Designing a nanobody against an SsgA family protein

The target is an SsgA family sporulation and cell division regulator from Streptosporangiaceae, or possibly one domain of it.

Target sequence: MSTNRTDQTTELGCYLPMWDEANDEFHNGWLTYRTDDPFFVRLEIEDWPLTVAAPRIVLLDGLNGRAECLSKPDRTALRVQPSSDGAYVLLGITQGDLLLAVFRTPADVLARHLVGMHELVPEQEEMTWIDWDTVIASLMQA

Starting nanobody: QVQLVESGGGLVQAEGSLRLSCLVSGDISLKFRMGWYRQAPGKQREFVARISYKGRTKYADSVRGRFTISKDNSKKTLYLQMGSLQPEDTAVYYCRLFIANSYWGQGTQVTVSS

Structure prediction before any mutation:
Amino acid sequence: MSTNRTDQTTELGCYLPMWDEANDEFHNGWLTYRTDDPFFVRLEIEDWPLTVAAPRIVLLDGLNGRAECLSKPDRTALRVQPSSDGAYVLLGITQGDLLLAVFRTPADVLARHLVGMHELVPEQEEMTWIDWDTVIASLMQA
Amino acid sequence: QVQLVESGGGLVQAEGSLRLSCLVSGDISLKFRMGWYRQAPGKQREFVARISYKGRTKYADSVRGRFTISKDNSKKTLYLQMGSLQPEDTAVYYCRLFIANSYWGQGTQVTVSS
């Protein structure tokens, strides 16, 4: 059952431990999920120059197999897949033809965060959280 | 494509100073972590110094207090200021960009005579 959610915006911040595979270095990471932008999750990585936005579904699909999305700024892509033993998820970040990084994070930690996001905004209920009147007004003015 | 070009090497007497430069060219921001390595004849390449995106530095014990790493993002240039040079600092010095496929320059020779 859909609930009345457009009048209440919530932000969920989630910690991810992240290991830079190529340089064998630990980084603190954070996922941010907002109910007024219910399809997307933002990833910030300590001492890393890019913020990556990804569809929530890409992170979920990446737990079970390979998934990817384009992100901003231009020509940035995120690729998500489980490690060979399944204990981790690999987050590959590219810009154009350059592989910038591969980070490793525990699969169970990422999965728990996605569960929390889906408890907040259930799958297939994301549209009830979008203020369509505002979106339509913006498109009519453009 | 990214290219790293080192310069500023040369012959210097012991206790002298040199400043190495590494120009980063290509379609990439210089905001990533960068560093210097060196390779003396007959030895493996060894870490010298690195600087993070936010400017945090780290040095090998053998150079701490004598070398200073810095960067100028507007010039897309990484620097290594080397002071109190000793003959054991003689090596080819390489610039490195710390992305998943490590990028290295061709190196610049530093020779410290006694």

The site combines an acidic and polar stretch from D20 to H27, a loop carrying D47, W48 and P49, and a hydrophobic strand from L98 to V102. Residues are numbered sequentially along each chain, without an antibody numbering scheme. All structures and binding outcomes here are predictions from modeled complexes, not measurements. Each candidate is built on and compared with the baseline, the best design so far. Residues belong to the binder unless assigned to the target.

The first candidate combines F32Y and A100P. In CDR1, F32 packs against the target's W48, P49 and L100. In CDR3, A100 makes backbone hydrogen bonds with target L99 and L100. Computed binding goes down sharply, and no reliable complex emerges. Proline lacks an amide hydrogen and could disrupt the backbone pairing, although the added hydroxyl at position 32 may also contribute.

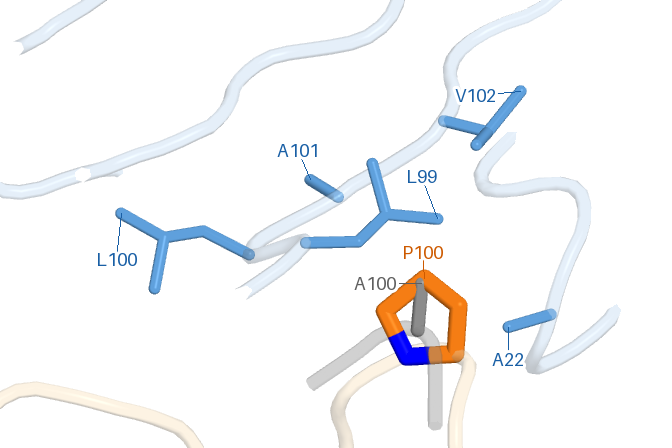
A100P near target L99, L100 and A101, with the old side chain gray, the new one orange and the target's residues blue. In every panel, a dashed line is a polar contact in that particular model; the discussion ignores those that don't recur across predictions.

D27I and R33H replace two CDR1 residues that form salt bridges, with target R75 and E25 respectively. The pair is expected to reduce affinity greatly. The model finds no convincing placement for the binder, perhaps because isoleucine and a mostly neutral histidine cannot maintain those charge pairs.

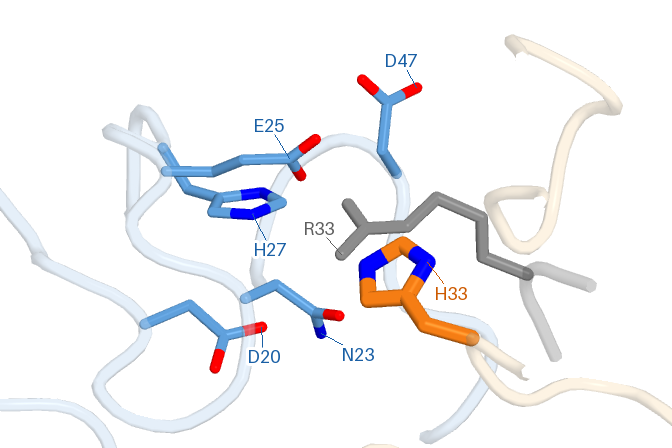
R33H near target D20, E25 and H27.

Next come K31E in CDR1 and F98M in CDR3, whose original residues rest against target P49 and N23 respectively. This candidate is predicted to strengthen binding and becomes the baseline. Both contacts survive, and M98 adds a backbone hydrogen bond to target N23. Meanwhile, R33 gains a salt bridge with target D20 and a hydrogen bond to target H27. Flexible methionine may let the binder settle closer to this polar patch, but neither change is tested alone.

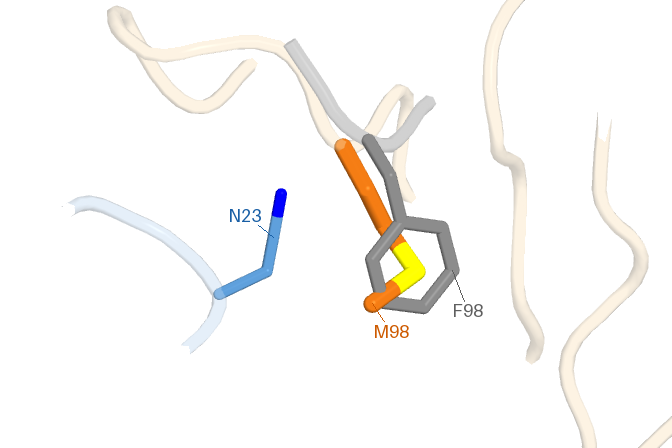
F98M beside target N23.

F32E puts a charge where phenylalanine meets target W48, P49, L50 and L100, while R56L replaces a CDR2 arginine that only grazes target D47. Computed binding goes down. E32 finds no lasting partner, L56 remains peripheral, and V2 and E31 lose their packing. A carboxylate is probably a poor match for this hydrophobic cluster.

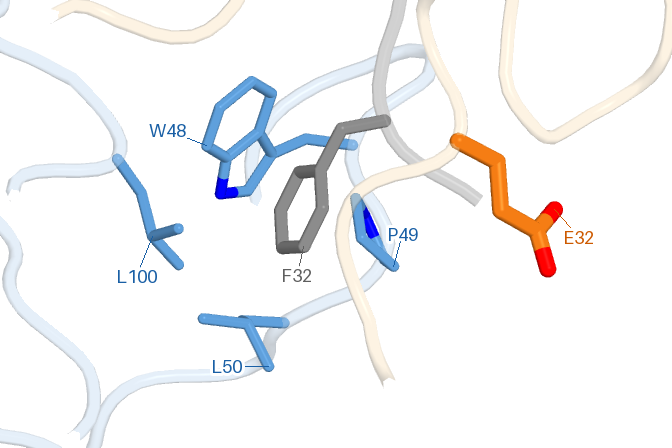
F32E near target W48, P49, L50 and L100.

R96K and S102G both lie in CDR3. R96 brushes target A22 and N23, and S102 has no persistent contact. Together they are expected to enhance affinity, and both are carried forward. Neither new residue touches the target consistently, so the contacts do not explain the gain.

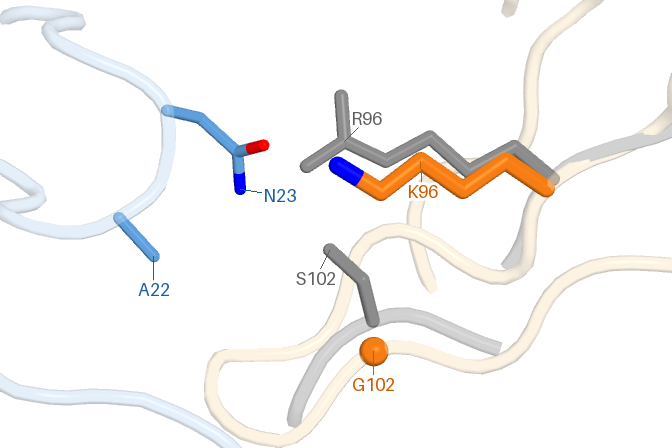
R96K and S102G, with target A22 and N23.

E31W and A100I enlarge two side chains. E31 lies against target P49, and A100 sits against target L99 and A101 while pairing with that strand's backbone. The candidate is predicted to weaken binding severely and yields no dependable pose. As with proline, isoleucine may fit poorly where the backbones meet, though the tryptophan could also be responsible.

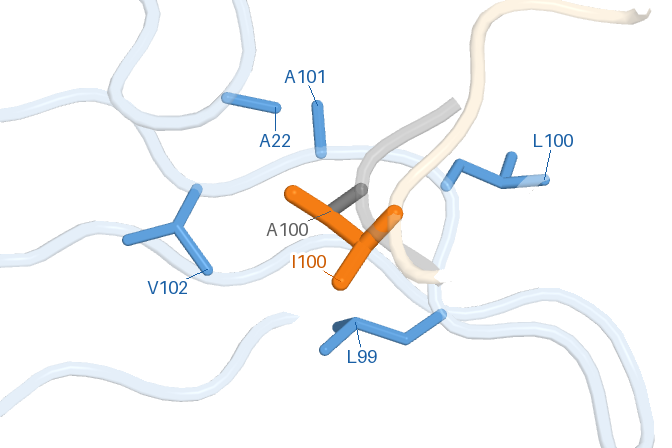
A100I beside the target strand from L99 to V102.

R33I replaces the arginine that bridges to target D20 and E25 and hydrogen bonds to target H27. It comes with K58G, at a CDR2 position with no steady contact. Computed binding falls steeply, leaving no trustworthy complex to inspect. Lost charge pairing is one possible cause, and a backbone loosened by glycine is another.

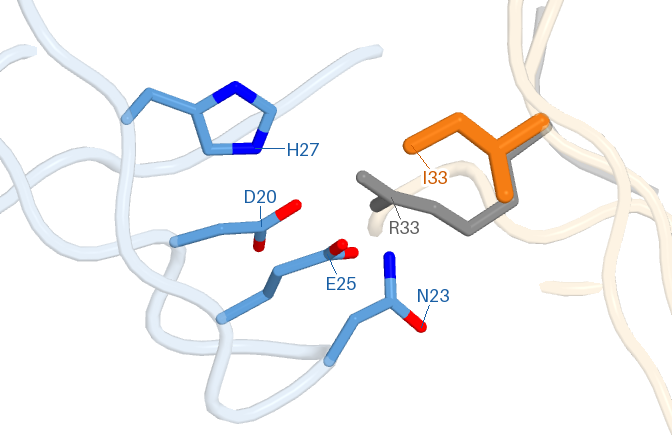
R33I near target D20, E25 and H27.

F32L and I99V trim two hydrophobic residues. Both originally touch target L100, and F32 also reaches target W48 and P49. The pair is expected to reduce affinity. V99 contacts target L98 and L100, but L32 keeps only target L100, and V2, E31 and Y53 also lose interactions. Leucine seems too small to span the gap between the target's loop and strand.

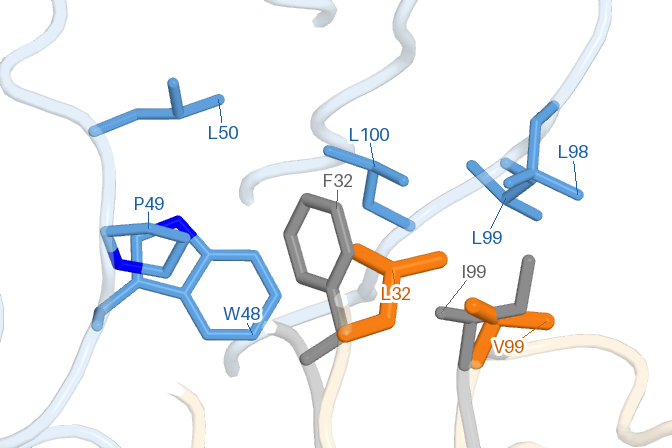
F32L and I99V among target W48, P49, L98 and L100.

R33P again replaces the arginine facing the acidic patch. Its companion, N101Q, lengthens a CDR3 residue that packs and pairs backbones with target L99. Computed binding is essentially unchanged, and the baseline stays. P33 gives up the salt bridges and touches target W48, while K58 and R50 engage target E25. Q101 keeps the backbone pairing and adds packing against target L98 and a further hydrogen bond to the backbone of target L99. These gains may offset the losses, so a charge at position 33 appears dispensable in some settings.

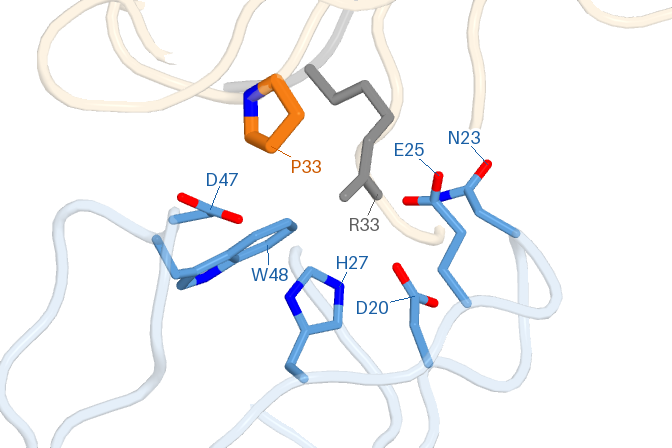
R33P with target D20, E25, H27 and W48.

The next candidate carries R56K and N101W. In the baseline model, R56 forms a salt bridge with target D47, and N101 pairs with target L99. The changes are predicted to weaken binding. K56 loses its partner. W101 packs against target E21, A22, L99 and V102 but drops the backbone bond, and R33 loses target D20 and H27. The bulky ring may shift the binder at the expense of these polar contacts.

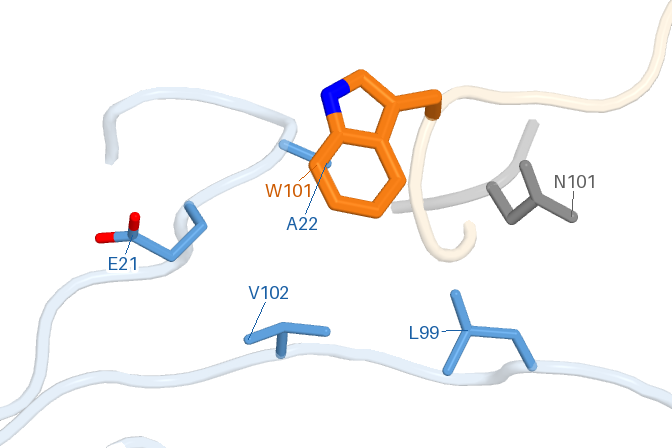
N101W near target E21, A22, L99 and V102, with the old binder superimposed on the new pose.

S52N and Y53R alter neighbors in CDR2. Both original residues hydrogen bond to target D47, Y53 through a backbone bond, and the tyrosine also covers target D47, W48 and P49. Computed binding goes down markedly. R53 still lies against target W48 and P49 and bonds to the backbone of the former, but positions 52, 53 and 54 all lose their hydrogen bonds to target D47. R33 also loses target D20 and H27. The fit to this loop seems to matter more than simply bringing a positive charge near it.

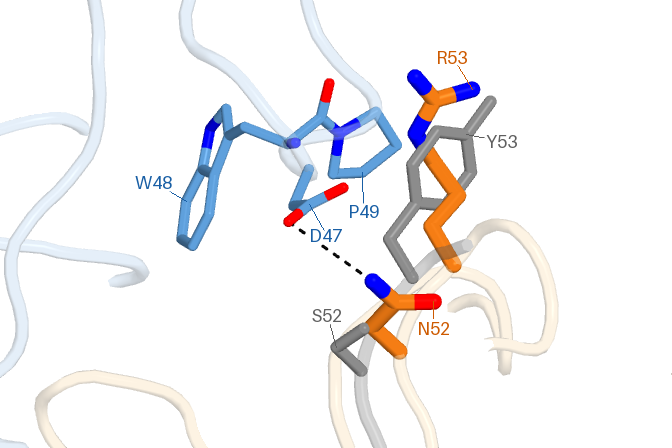
S52N and Y53R beside target D47, W48 and P49.

Y53V shrinks the residue covering that loop, and A100W enlarges the one against the target's L99 to A101 segment. A large reduction in affinity is expected, and the binder has no credible modeled position. Lost aromatic packing, crowding at the strand, or both could account for it.

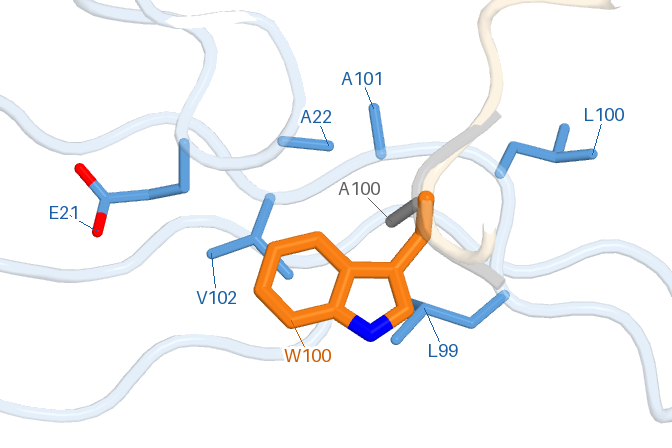
A100W near target A22 and the strand from L99 to V102.

I28F changes a CDR1 residue touching target L98, and Y53S removes the ring from the target's D47 to P49 loop. This combination is predicted to weaken binding. F28 keeps its contact, although V2 loses target L98. S53 hydrogen bonds to the backbone of target D47 but provides none of the tyrosine's packing, the likelier source of the loss.

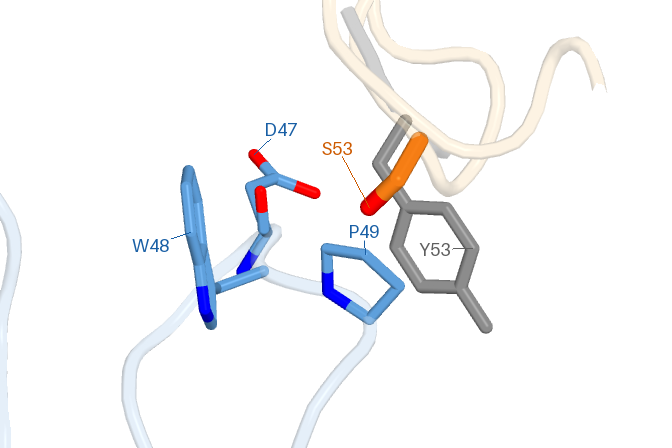
Y53S beside target D47, W48 and P49.

R33K is then paired with N101Q, replacing the arginine at target D20, E25 and H27 and the asparagine at target L99. Computed binding goes up, making this the new baseline. K33 preserves the arginine's interactions, R50 packs against target E25, and Q101 again adds target L98 and the extra hydrogen bond, while V2 loses its contact. This candidate differs from the R33P and N101Q design only at position 33, so lysine is favored over proline there, probably because it retains the salt bridges. Whether lysine itself improves on arginine is unresolved.

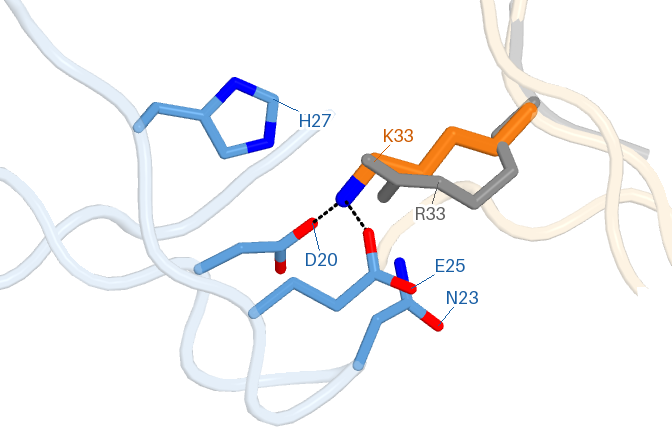
R33K with target D20, E25 and H27.

K58N replaces a lysine in marginal contact with target E25, and Q101W replaces the glutamine lying along target L98 and L99. The candidate is expected to reduce affinity substantially. N58 has no stable contact. W101 again trades hydrogen bonds for packing against target E21, A22, L99 and V102, and K33 loses target D20 and H27. The recurring pattern suggests that tryptophan here pulls the interface out of register.

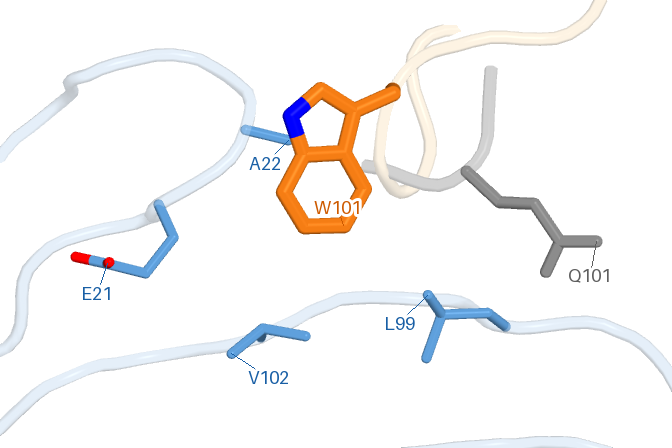
Q101W near target E21, A22, L99 and V102, with the old binder superimposed on the new pose.

S52G removes the hydroxyl from a residue that hydrogen bonds to target D47, while R56Y replaces an arginine now only skimming target E46 and D47. Computed binding goes down. Y56 packs against both acidic residues, but G52 hardly reaches the target, and K33 loses its packing on target E25. The new ring apparently does not make up for the missing hydrogen bond.

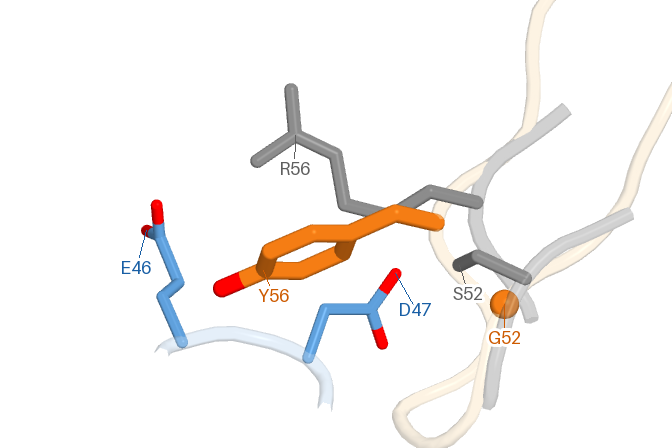
S52G and R56Y near target E46 and D47.

E31R reverses the charge beside target P49, and S52G again replaces the serine bonded to target D47. The pair is predicted to weaken binding considerably. R31 still touches target P49, but G52 loses the hydrogen bond and K54 no longer packs against target D47. The missing serine probably contributes, although the contacts do not explain why the drop is so large.

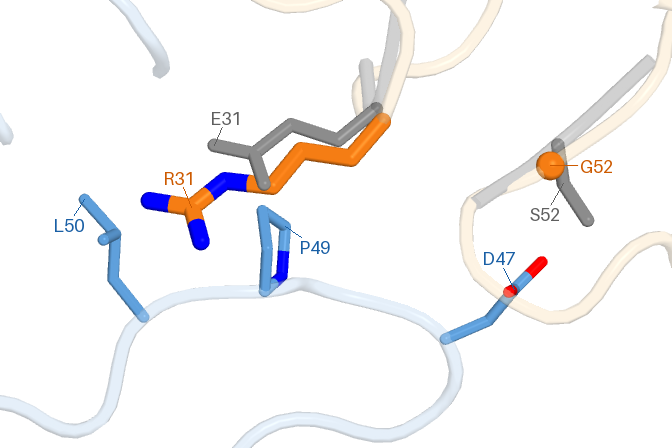
E31R and S52G near target D47, P49 and L50.

The best design overall carries K31E, R33K, R96K, F98M, N101Q and S102G. It is expected to bind much more strongly than the starting nanobody, and its modeled interface is moderately confident.

Final nanobody: QVQLVESGGGLVQAEGSLRLSCLVSGDISLEFKMGWYRQAPGKQREFVARISYKGRTKYADSVRGRFTISKDNSKKTLYLQMGSLQPEDTAVYYCKLMIAQGYWGQGTQVTVSS

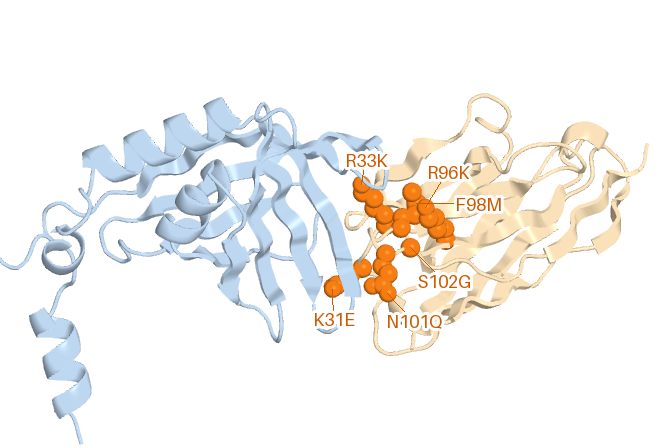
The final complex, with the target pale blue, the binder pale orange and side chains that differ from the start shown as orange spheres.

The predictions favor a binder that holds three parts of this target together, though paired changes leave individual preferences tentative. At the acidic patch, they favor lysine or arginine at position 33 facing target D20, E25 and H27, supported by R50, with M98 beside target N23. At the target's D47 to P49 loop, they favor aromatic F32 and Y53 for packing, a small hydrogen bond donor at S52, and E31 alongside. Along the target's hydrophobic strand, they favor nonpolar I99, a small A100 and a slender, polar Q101, the latter two pairing backbone to backbone, with Y103 against target L98. The changes to avoid are proline or bulk at position 100, tryptophan at 101, loss of the ring at 32 or 53, and replacement of S52. Added packing is seldom predicted to help when it comes at the cost of the hydrogen bonds that align the two proteins.